Nanobody mutations at the surface of a colicin/pyocin immunity protein

The site on this colicin/pyocin immunity protein from Gammaproteobacteria mixes hydrophobic side chains with acidic residues and exposed backbone. A binder has to cover the nonpolar surface without leaving polar groups cut off from both water and bonding partners.

Target sequence: MNIQDEFKFLVSELLAVPDEVRETEILERLDYLSPDPEYTDYIYHSDEFVNEDGNFDLERYTIKVFSYKPTEFGGR

Starting nanobody (VHH): QVQLVESGGALVQPGGSLRLSCAASGFLVSLHPMRWYRQAPGKEREWVAGMNRFPGFTSYEDSVKGRFTISRDDARNTVYLQMNSLKPEDTAVYYCNVKLSRDYWGQGTQVTVSS

This is the structural model for those sequences.
């Protein structure tokens, strides 16, 4: 299972609201896997990936996270 | 202002069914993850089930999978736990929980499974 597949699988489990011990374990692994340091904001603080039917678009979310480009400092 | 009130606990025979309710006020159950816990005498409170605001995202403790179902009614602002095939080891006080700025708990409802 590649990194993106593992990330998507763990987010799916996170979204299923597991017990708090397992939730912490998942978040620790996701912190390691995620290229985007703000990946949780799209889940907990945004409706950007929530479809009109109220479901979460896990595929589009994962693509967004793995398309992350770090902010560059400006020139001199 | 946030309040959770559990109800529906009863004495039932092994193999019976029971539906617990968790009536919420001060927030919308449709917007927040909701959890059920239970606590048997002399034991620590243990997680039973969880449900996200998104449809189809639920999880269960292994010993209740296939027997318990968490659900909600957004119009009544209420979360349910349907318990089927009840066993003596399911005897406990059942609590619902929401985590907002802090954890909120109801007072609990007693479920007793005994012949």
């Amino acid at each position: 299972m590649n990194i993106q597949d593992e990330f998507k699988f763990l987010v799916s489990e996170l979204l299923a609201v597991p017990d708090e011990v397992r939730e912490t374990e998942i978040l620790e692994r996701l912190d390691y896997l995620s290229p985007d340091p703000e990946y949780t904001d799209y889940i907990y603080h945004s409706d950007e990936f929530v479809n009109e039917d109220g479901n979460f678009d896990l595929e589009r979310y994962t693509i967004k996270v793995f398309s992350y480009k770090p902010t560059e400092f400006g020139g001199r | 202002q946030v309040q959770l009130v559990e109800s529906g606990g009863a004495l039932v025979q092994p193999g019976g069914s029971l539906r617990l309710s968790c009536a919420a006020s001060g927030f919308l159950v449709s917007l927040h993850p909701m959890r059920w816990y239970r606590q048997a005498p002399g034991k620590e409170r243990e997680w039973v089930a969880g449900m996200n605001r998104f449809p189809g995202f639920t999880s269960y403790e292994d010993s209740v999978k296939g027997r318990f179902t968490i659900s909600r009614d957004d119009a009544r602002n209420t979360v349910y736990l349907q318990m089927n095939s009840l066993k003596p080891e399911d005897t406990a006080v059942y609590y619902c929980n929401v985590k907002l700025s802090r954890d909120y708990w109801g007072q609990g409802t007693q479920v007793t499974v005994s012949s």

All structures and binding outcomes here are predicted, and none is measured. Each trial is compared with the reference, the best design so far. Numbering is sequential along each chain, and residues belong to the nanobody unless assigned to the target.

Trial 1, Phe57Val/Ser59Ala, ranks far lower than the starting design. In the starting CDR2, Phe57 rests against target Leu15 and Ala16, while Ser59 hydrogen-bonds to the backbone of target Ala16 and Val17. The variant has no reliable pose, perhaps because it gives up a ring and a hydroxyl together.

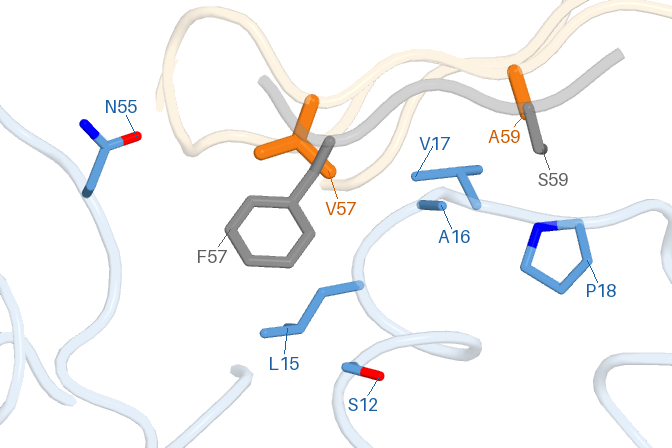
Phe57Val/Ser59Ala near target Leu15, Ala16 and Val17, with old side chains gray, new ones orange and target residues blue. Only one of the repeated predictions is pictured each time, with dashes for its possible hydrogen bonds; the description keeps to bonds found in a majority of the models.

In trial 2, Asn52Arg/Phe57Met is predicted to bind much worse. Asn52 touches target Leu15 and Val17 and hydrogen-bonds to the former's backbone. A long, charged arginine may suit this nonpolar patch poorly, although the variant cannot be placed with confidence and methionine may contribute.

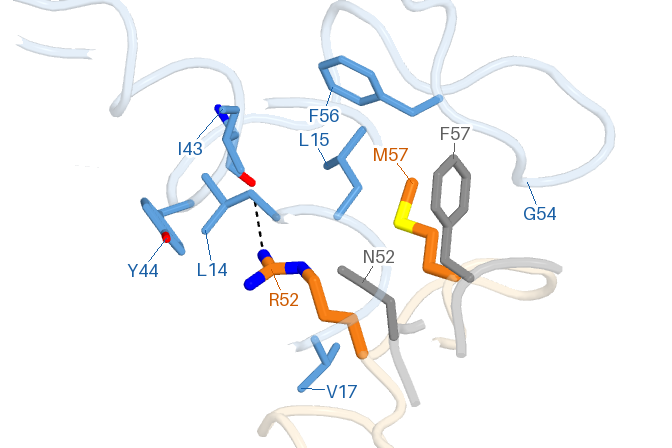
Asn52Arg/Phe57Met beside target Leu15, Val17, Ile43 and Tyr44.

Phe57Gly/Arg102Gly comes out far behind in the prediction for trial 3. No dependable complex emerges. Arg102 in CDR3 has no consistent target contact, so losing the Phe57 ring without compensation is the more direct explanation, though two glycines could also loosen the loops.

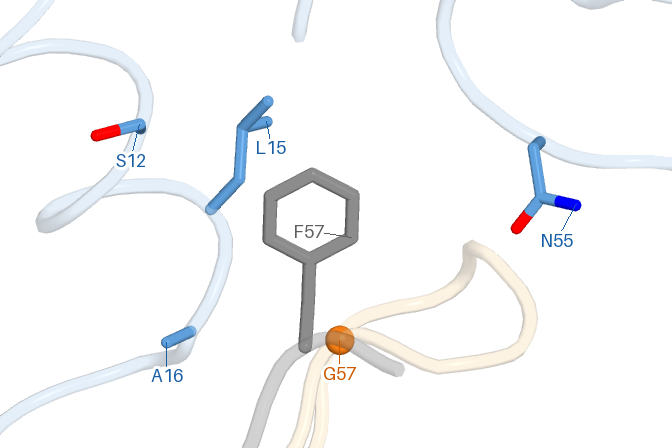
Phe57Gly near target Leu15 and Ala16.

Trial 4, Asn52Trp/Phe57Ala, ranks higher and becomes the reference. Trp52 gives up the asparagine's hydrogen bond but keeps target Leu15 and Val17 and reaches target Ile43 and Tyr44. Ala57 retains only target Ala16, Phe54 loses target Val50, and Ser59 loses its bond to target Val17. The indole's broad hydrophobic face plausibly outweighs these losses, and a ring at 57 is evidently dispensable in this combination.

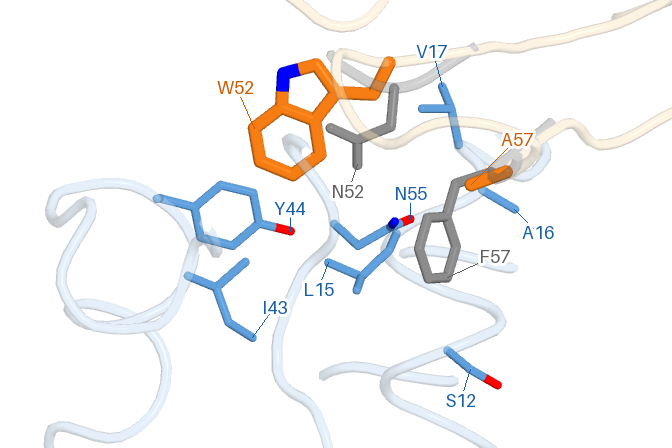
Asn52Trp/Phe57Ala with target Leu15, Ala16, Ile43 and Tyr44.

With Trp52Leu/Lys99Tyr in trial 5, predicted affinity is much lower. The binding mode becomes uncertain. Leucine is hydrophobic but probably too short to bridge from target Leu15 to target Tyr44. Lys99 only grazes target Glu20, though losing its charge may also matter.

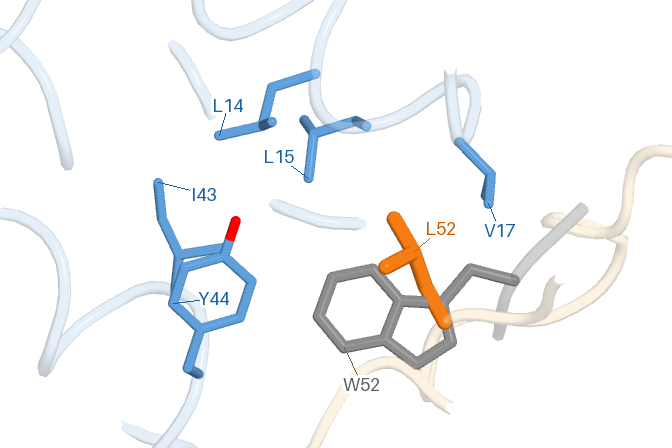
Trp52Leu among target Leu15, Val17, Ile43 and Tyr44.

Trial 6, Leu31Ser/Thr58Lys, is predicted to bind better, and both mutations are carried forward. Position 31 has no steady contact before or after, and lysine, like threonine, merely brushes target Ala16. Elsewhere, Gly56 gains a backbone hydrogen bond to target Asn55 and Ala57 reaches target Leu15, while Trp52 loses target Leu15 and Val17. Added positive charge may suit the acidic target, but the mutated residues' own contacts do not explain the gain.

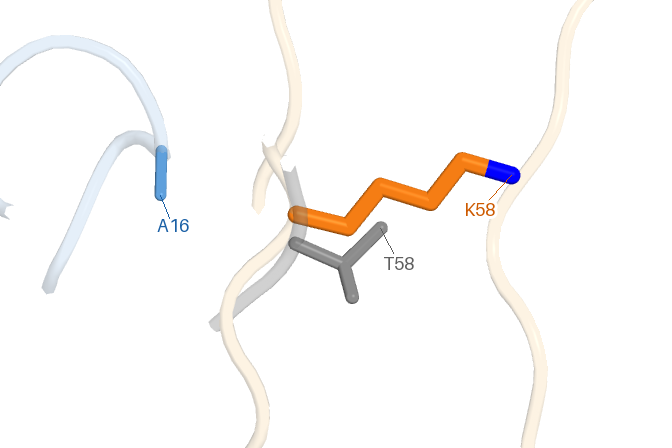
Thr58Lys beside target Ala16.

Pro33Leu/Pro55Gln ranks far lower in trial 7. In the reference, Pro33 of CDR1 sits against target Val17, and Pro55 against target Gly54 and Asn55. The variant finds no convincing pose, suggesting that one or both rigid prolines help shape their loops to the surface.

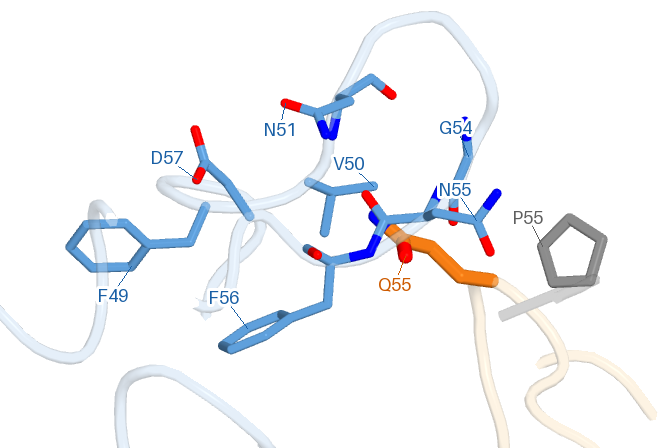
Pro55Gln laid onto the earlier pose, near target Gly54 and Asn55.

In trial 8, Gly50Val/Trp52Leu falls far behind in the prediction. Gly50 lies at the edge of contact with target Ala16 and Val17, and Trp52 leans on target Ile43 and Tyr44. With no reliable new pose, crowding by valine and leucine's shorter reach both remain possible causes.

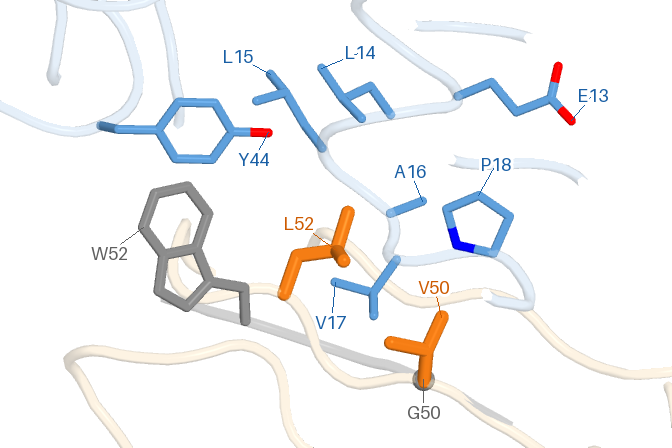
Gly50Val/Trp52Leu laid onto the earlier pose, near target Ala16, Val17 and Tyr44.

For Arg35Tyr/Ser59Asp in trial 9, predicted affinity is much lower. Arg35 in CDR1 forms salt bridges with target Glu20 and Glu23, touches target Val17 and hydrogen-bonds to the backbone of target Pro18. Tyrosine cannot replace that charge, and aspartate would bring a carboxylate close to the backbone of target Ala16. Either could explain why no clear interface forms.

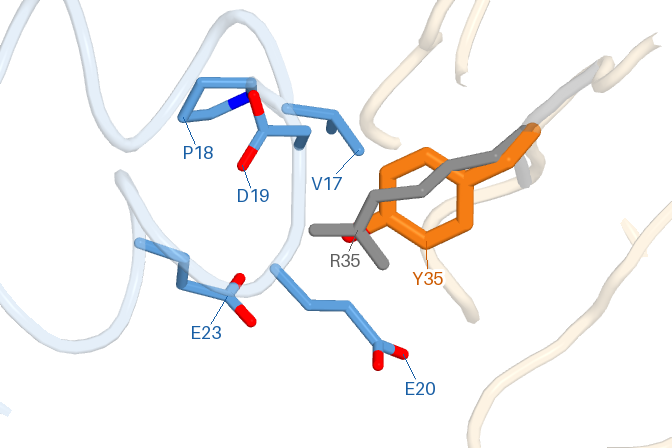
Arg35Tyr laid onto the earlier pose, near target Glu20 and Glu23.

Trial 10, Arg35Ser/Asp103Ser, ranks far lower. Asp103 in CDR3 sits near the like charge of target Glu20, so serine could ease a repulsion. Any such relief appears too small to offset removing the Arg35 salt bridges, and the pose is left unresolved.

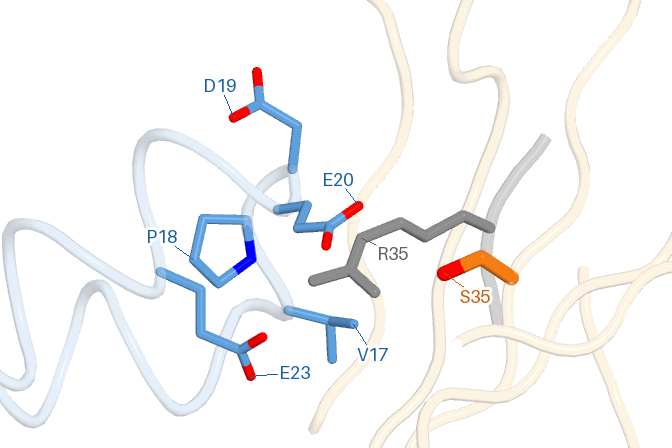
Arg35Ser with target Pro18, Glu20 and Glu23.

Ala57Tyr/Ser59Gly comes out ahead in the prediction for trial 11 and becomes the reference. Tyr57 keeps target Leu15 and Ala16, adds target Ser12 and Phe56, and hydrogen-bonds to the latter's backbone. Gly59 loses serine's other contacts but preserves the backbone-to-backbone bond with target Ala16. Trp52 regains target Leu15 and Phe54 regains target Val50, while Pro55 leaves target Gly54. A ring tipped with a hydroxyl seems well matched to this mixed surface, although neither mutation is tested alone.

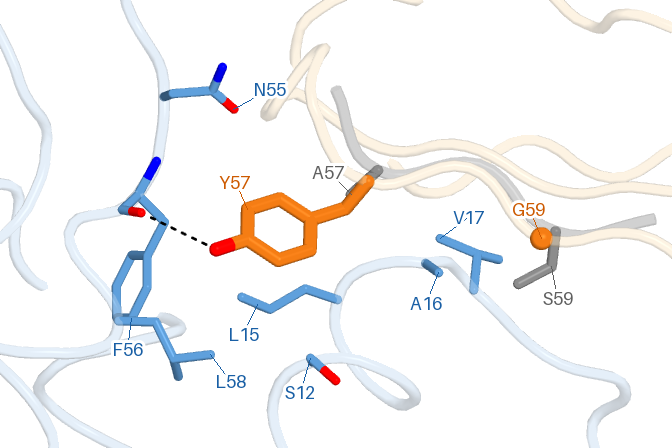
Ala57Tyr/Ser59Gly with target Ser12, Leu15, Ala16 and Phe56.

In trial 12, Gly56Tyr/Tyr57Trp is predicted to bind much worse. The reference bonds to target Asn55 through Gly56 and to target Phe56 through Tyr57, whereas the variant has no trustworthy placement. Replacing glycine may strain the loop, and the bulkier tryptophan lacks tyrosine's hydroxyl.

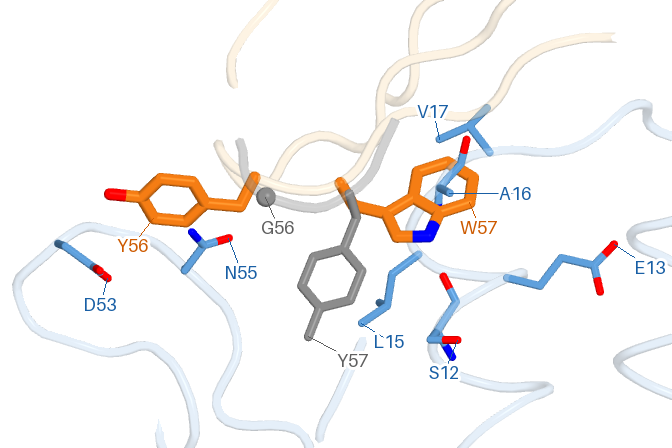
Gly56Tyr/Tyr57Trp laid onto the earlier pose, near target Ser12, Leu15 and Asn55.

Trial 13, Arg53Lys/Lys58Glu, ranks far lower. Arg53 forms a salt bridge with target Asp47, but Lys53, despite its equal charge, only grazes target Ile43. Phe54 loses target Val50 and Asn55 and Gly56 loses its hydrogen bond, though Pro55 recovers target Gly54. Position 58 still just brushes target Ala16. The missing bridge and the charge reversal facing an acidic protein may both contribute.

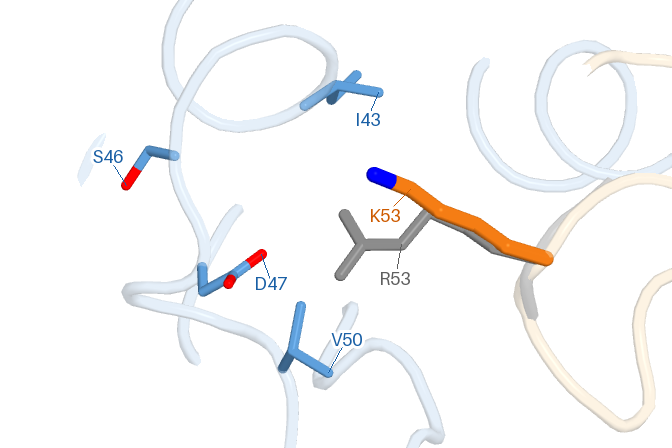
Arg53Lys near target Ile43 and Asp47.

For Gly59Asp/Asn97His in trial 14, predicted affinity is much lower. Asp59 keeps the backbone bond to target Ala16 and adds packing there, while position 97, previously without steady contact, lightly meets target Glu20. These contacts do not explain the drop, though partly burying a carboxylate could be costly.

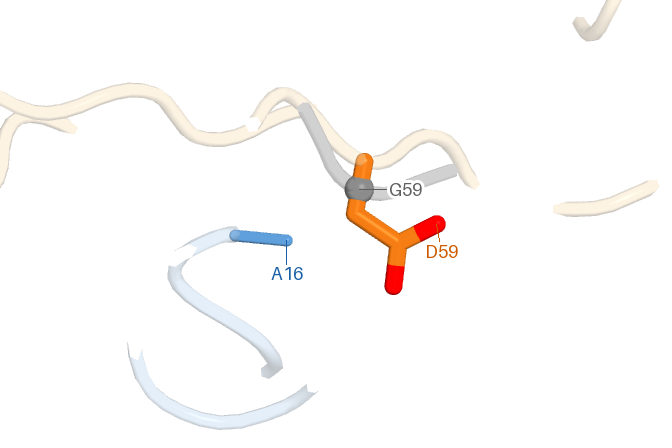
Gly59Asp beside target Ala16.

Gly56Tyr/Tyr57Met comes out far behind in the prediction for trial 15. Tyr56 lies against target Gly54 and Asn55 but lacks glycine's backbone bond, and Met57 keeps only target Leu15. Arg35 adds packing with target Glu20, and Arg53 a bond to the backbone of target Ile43. These gains apparently cannot replace the ring contacts and two hydrogen bonds.

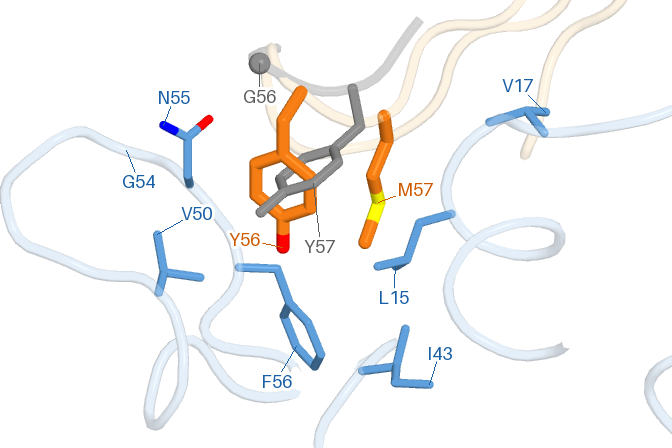
Gly56Tyr/Tyr57Met near target Leu15, Gly54 and Asn55, with the old binder laid onto the new pose.

In trial 16, Arg35Lys/Gly50Leu is predicted to bind much worse. Lysine keeps the positive charge, but its single amino group may be unable to engage target Glu20, Glu23 and the Pro18 backbone at once, as arginine's broader guanidinium does. Leucine at 50 may crowd target Ala16 and Val17, which glycine only skims. The modelled complex is too uncertain to separate these possibilities.

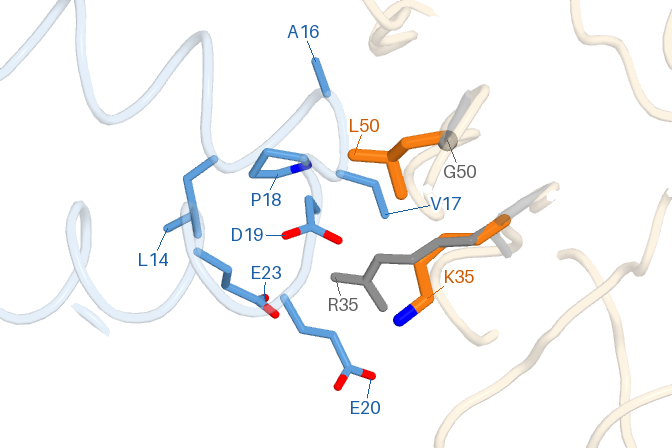
Arg35Lys/Gly50Leu laid onto the earlier pose, near target Ala16, Val17, Glu20 and Glu23.

Trial 17, Gly59Ser/Lys99Thr, ranks lower. Ser59 keeps the backbone pairing with target Ala16 and restores a second hydrogen bond and packing there. Thr99, like lysine, scarcely reaches target Glu20. The contacts do not account for the decline, which might reflect less positive charge near that glutamate.

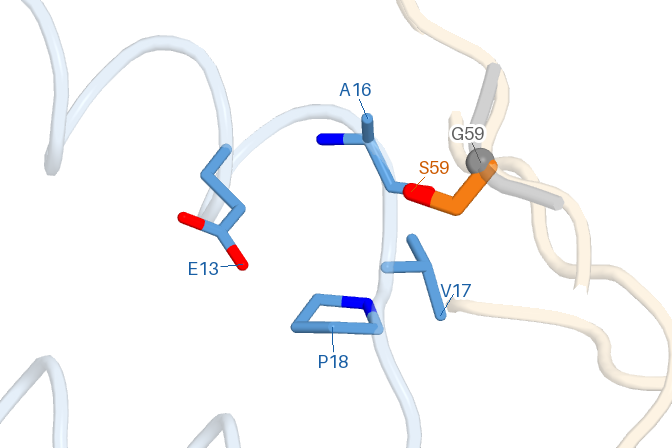
Gly59Ser beside target Ala16 and Val17.

The best design overall is that of trial 11, which carries Leu31Ser/Asn52Trp/Phe57Tyr/Thr58Lys/Ser59Gly. It ranks far higher than the starting nanobody, and its interface is predicted with confidence.

Final sequence: QVQLVESGGALVQPGGSLRLSCAASGFLVSSHPMRWYRQAPGKEREWVAGMWRFPGYKGYEDSVKGRFTISRDDARNTVYLQMNSLKPEDTAVYYCNVKLSRDYWGQGTQVTVSS

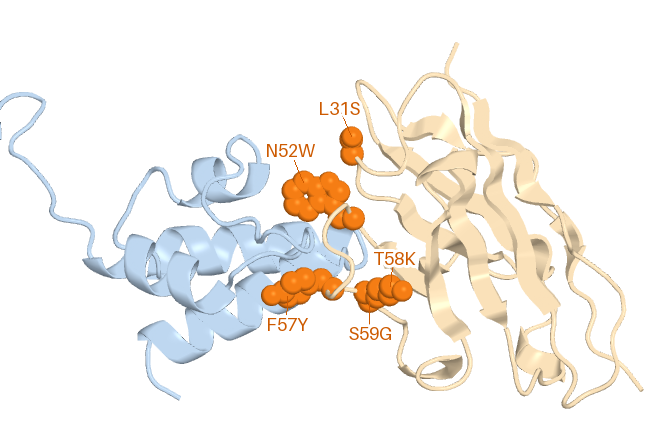
The whole final complex, with the target pale blue, the nanobody pale orange and the side chains that differ from the start as orange spheres.

Against this target, the predictions favor an aromatic CDR2 gathered around target Leu15. Trp52 extends to target Ile43 and Tyr44, Phe54 covers target Val50 and Phe56, and Tyr57 combines ring packing with a hydrogen bond to the target backbone. Pro33 and framework Trp47 cover the target loop from Val17 to Asp19. Arginine is preferred opposite the acidic residues, at 35 for target Glu20 and Glu23 and at 53 for target Asp47. Glycine suits positions 56 and 59, which bond through their backbones.

The predictions disfavor leucine or arginine at 52, added bulk at 50 or 56, acidic residues at 58 or 59, loss of the prolines at 33 and 55, and replacement of either bridging arginine, even by lysine. Because every trial changes two residues, each of these preferences is an inference from paired mutations.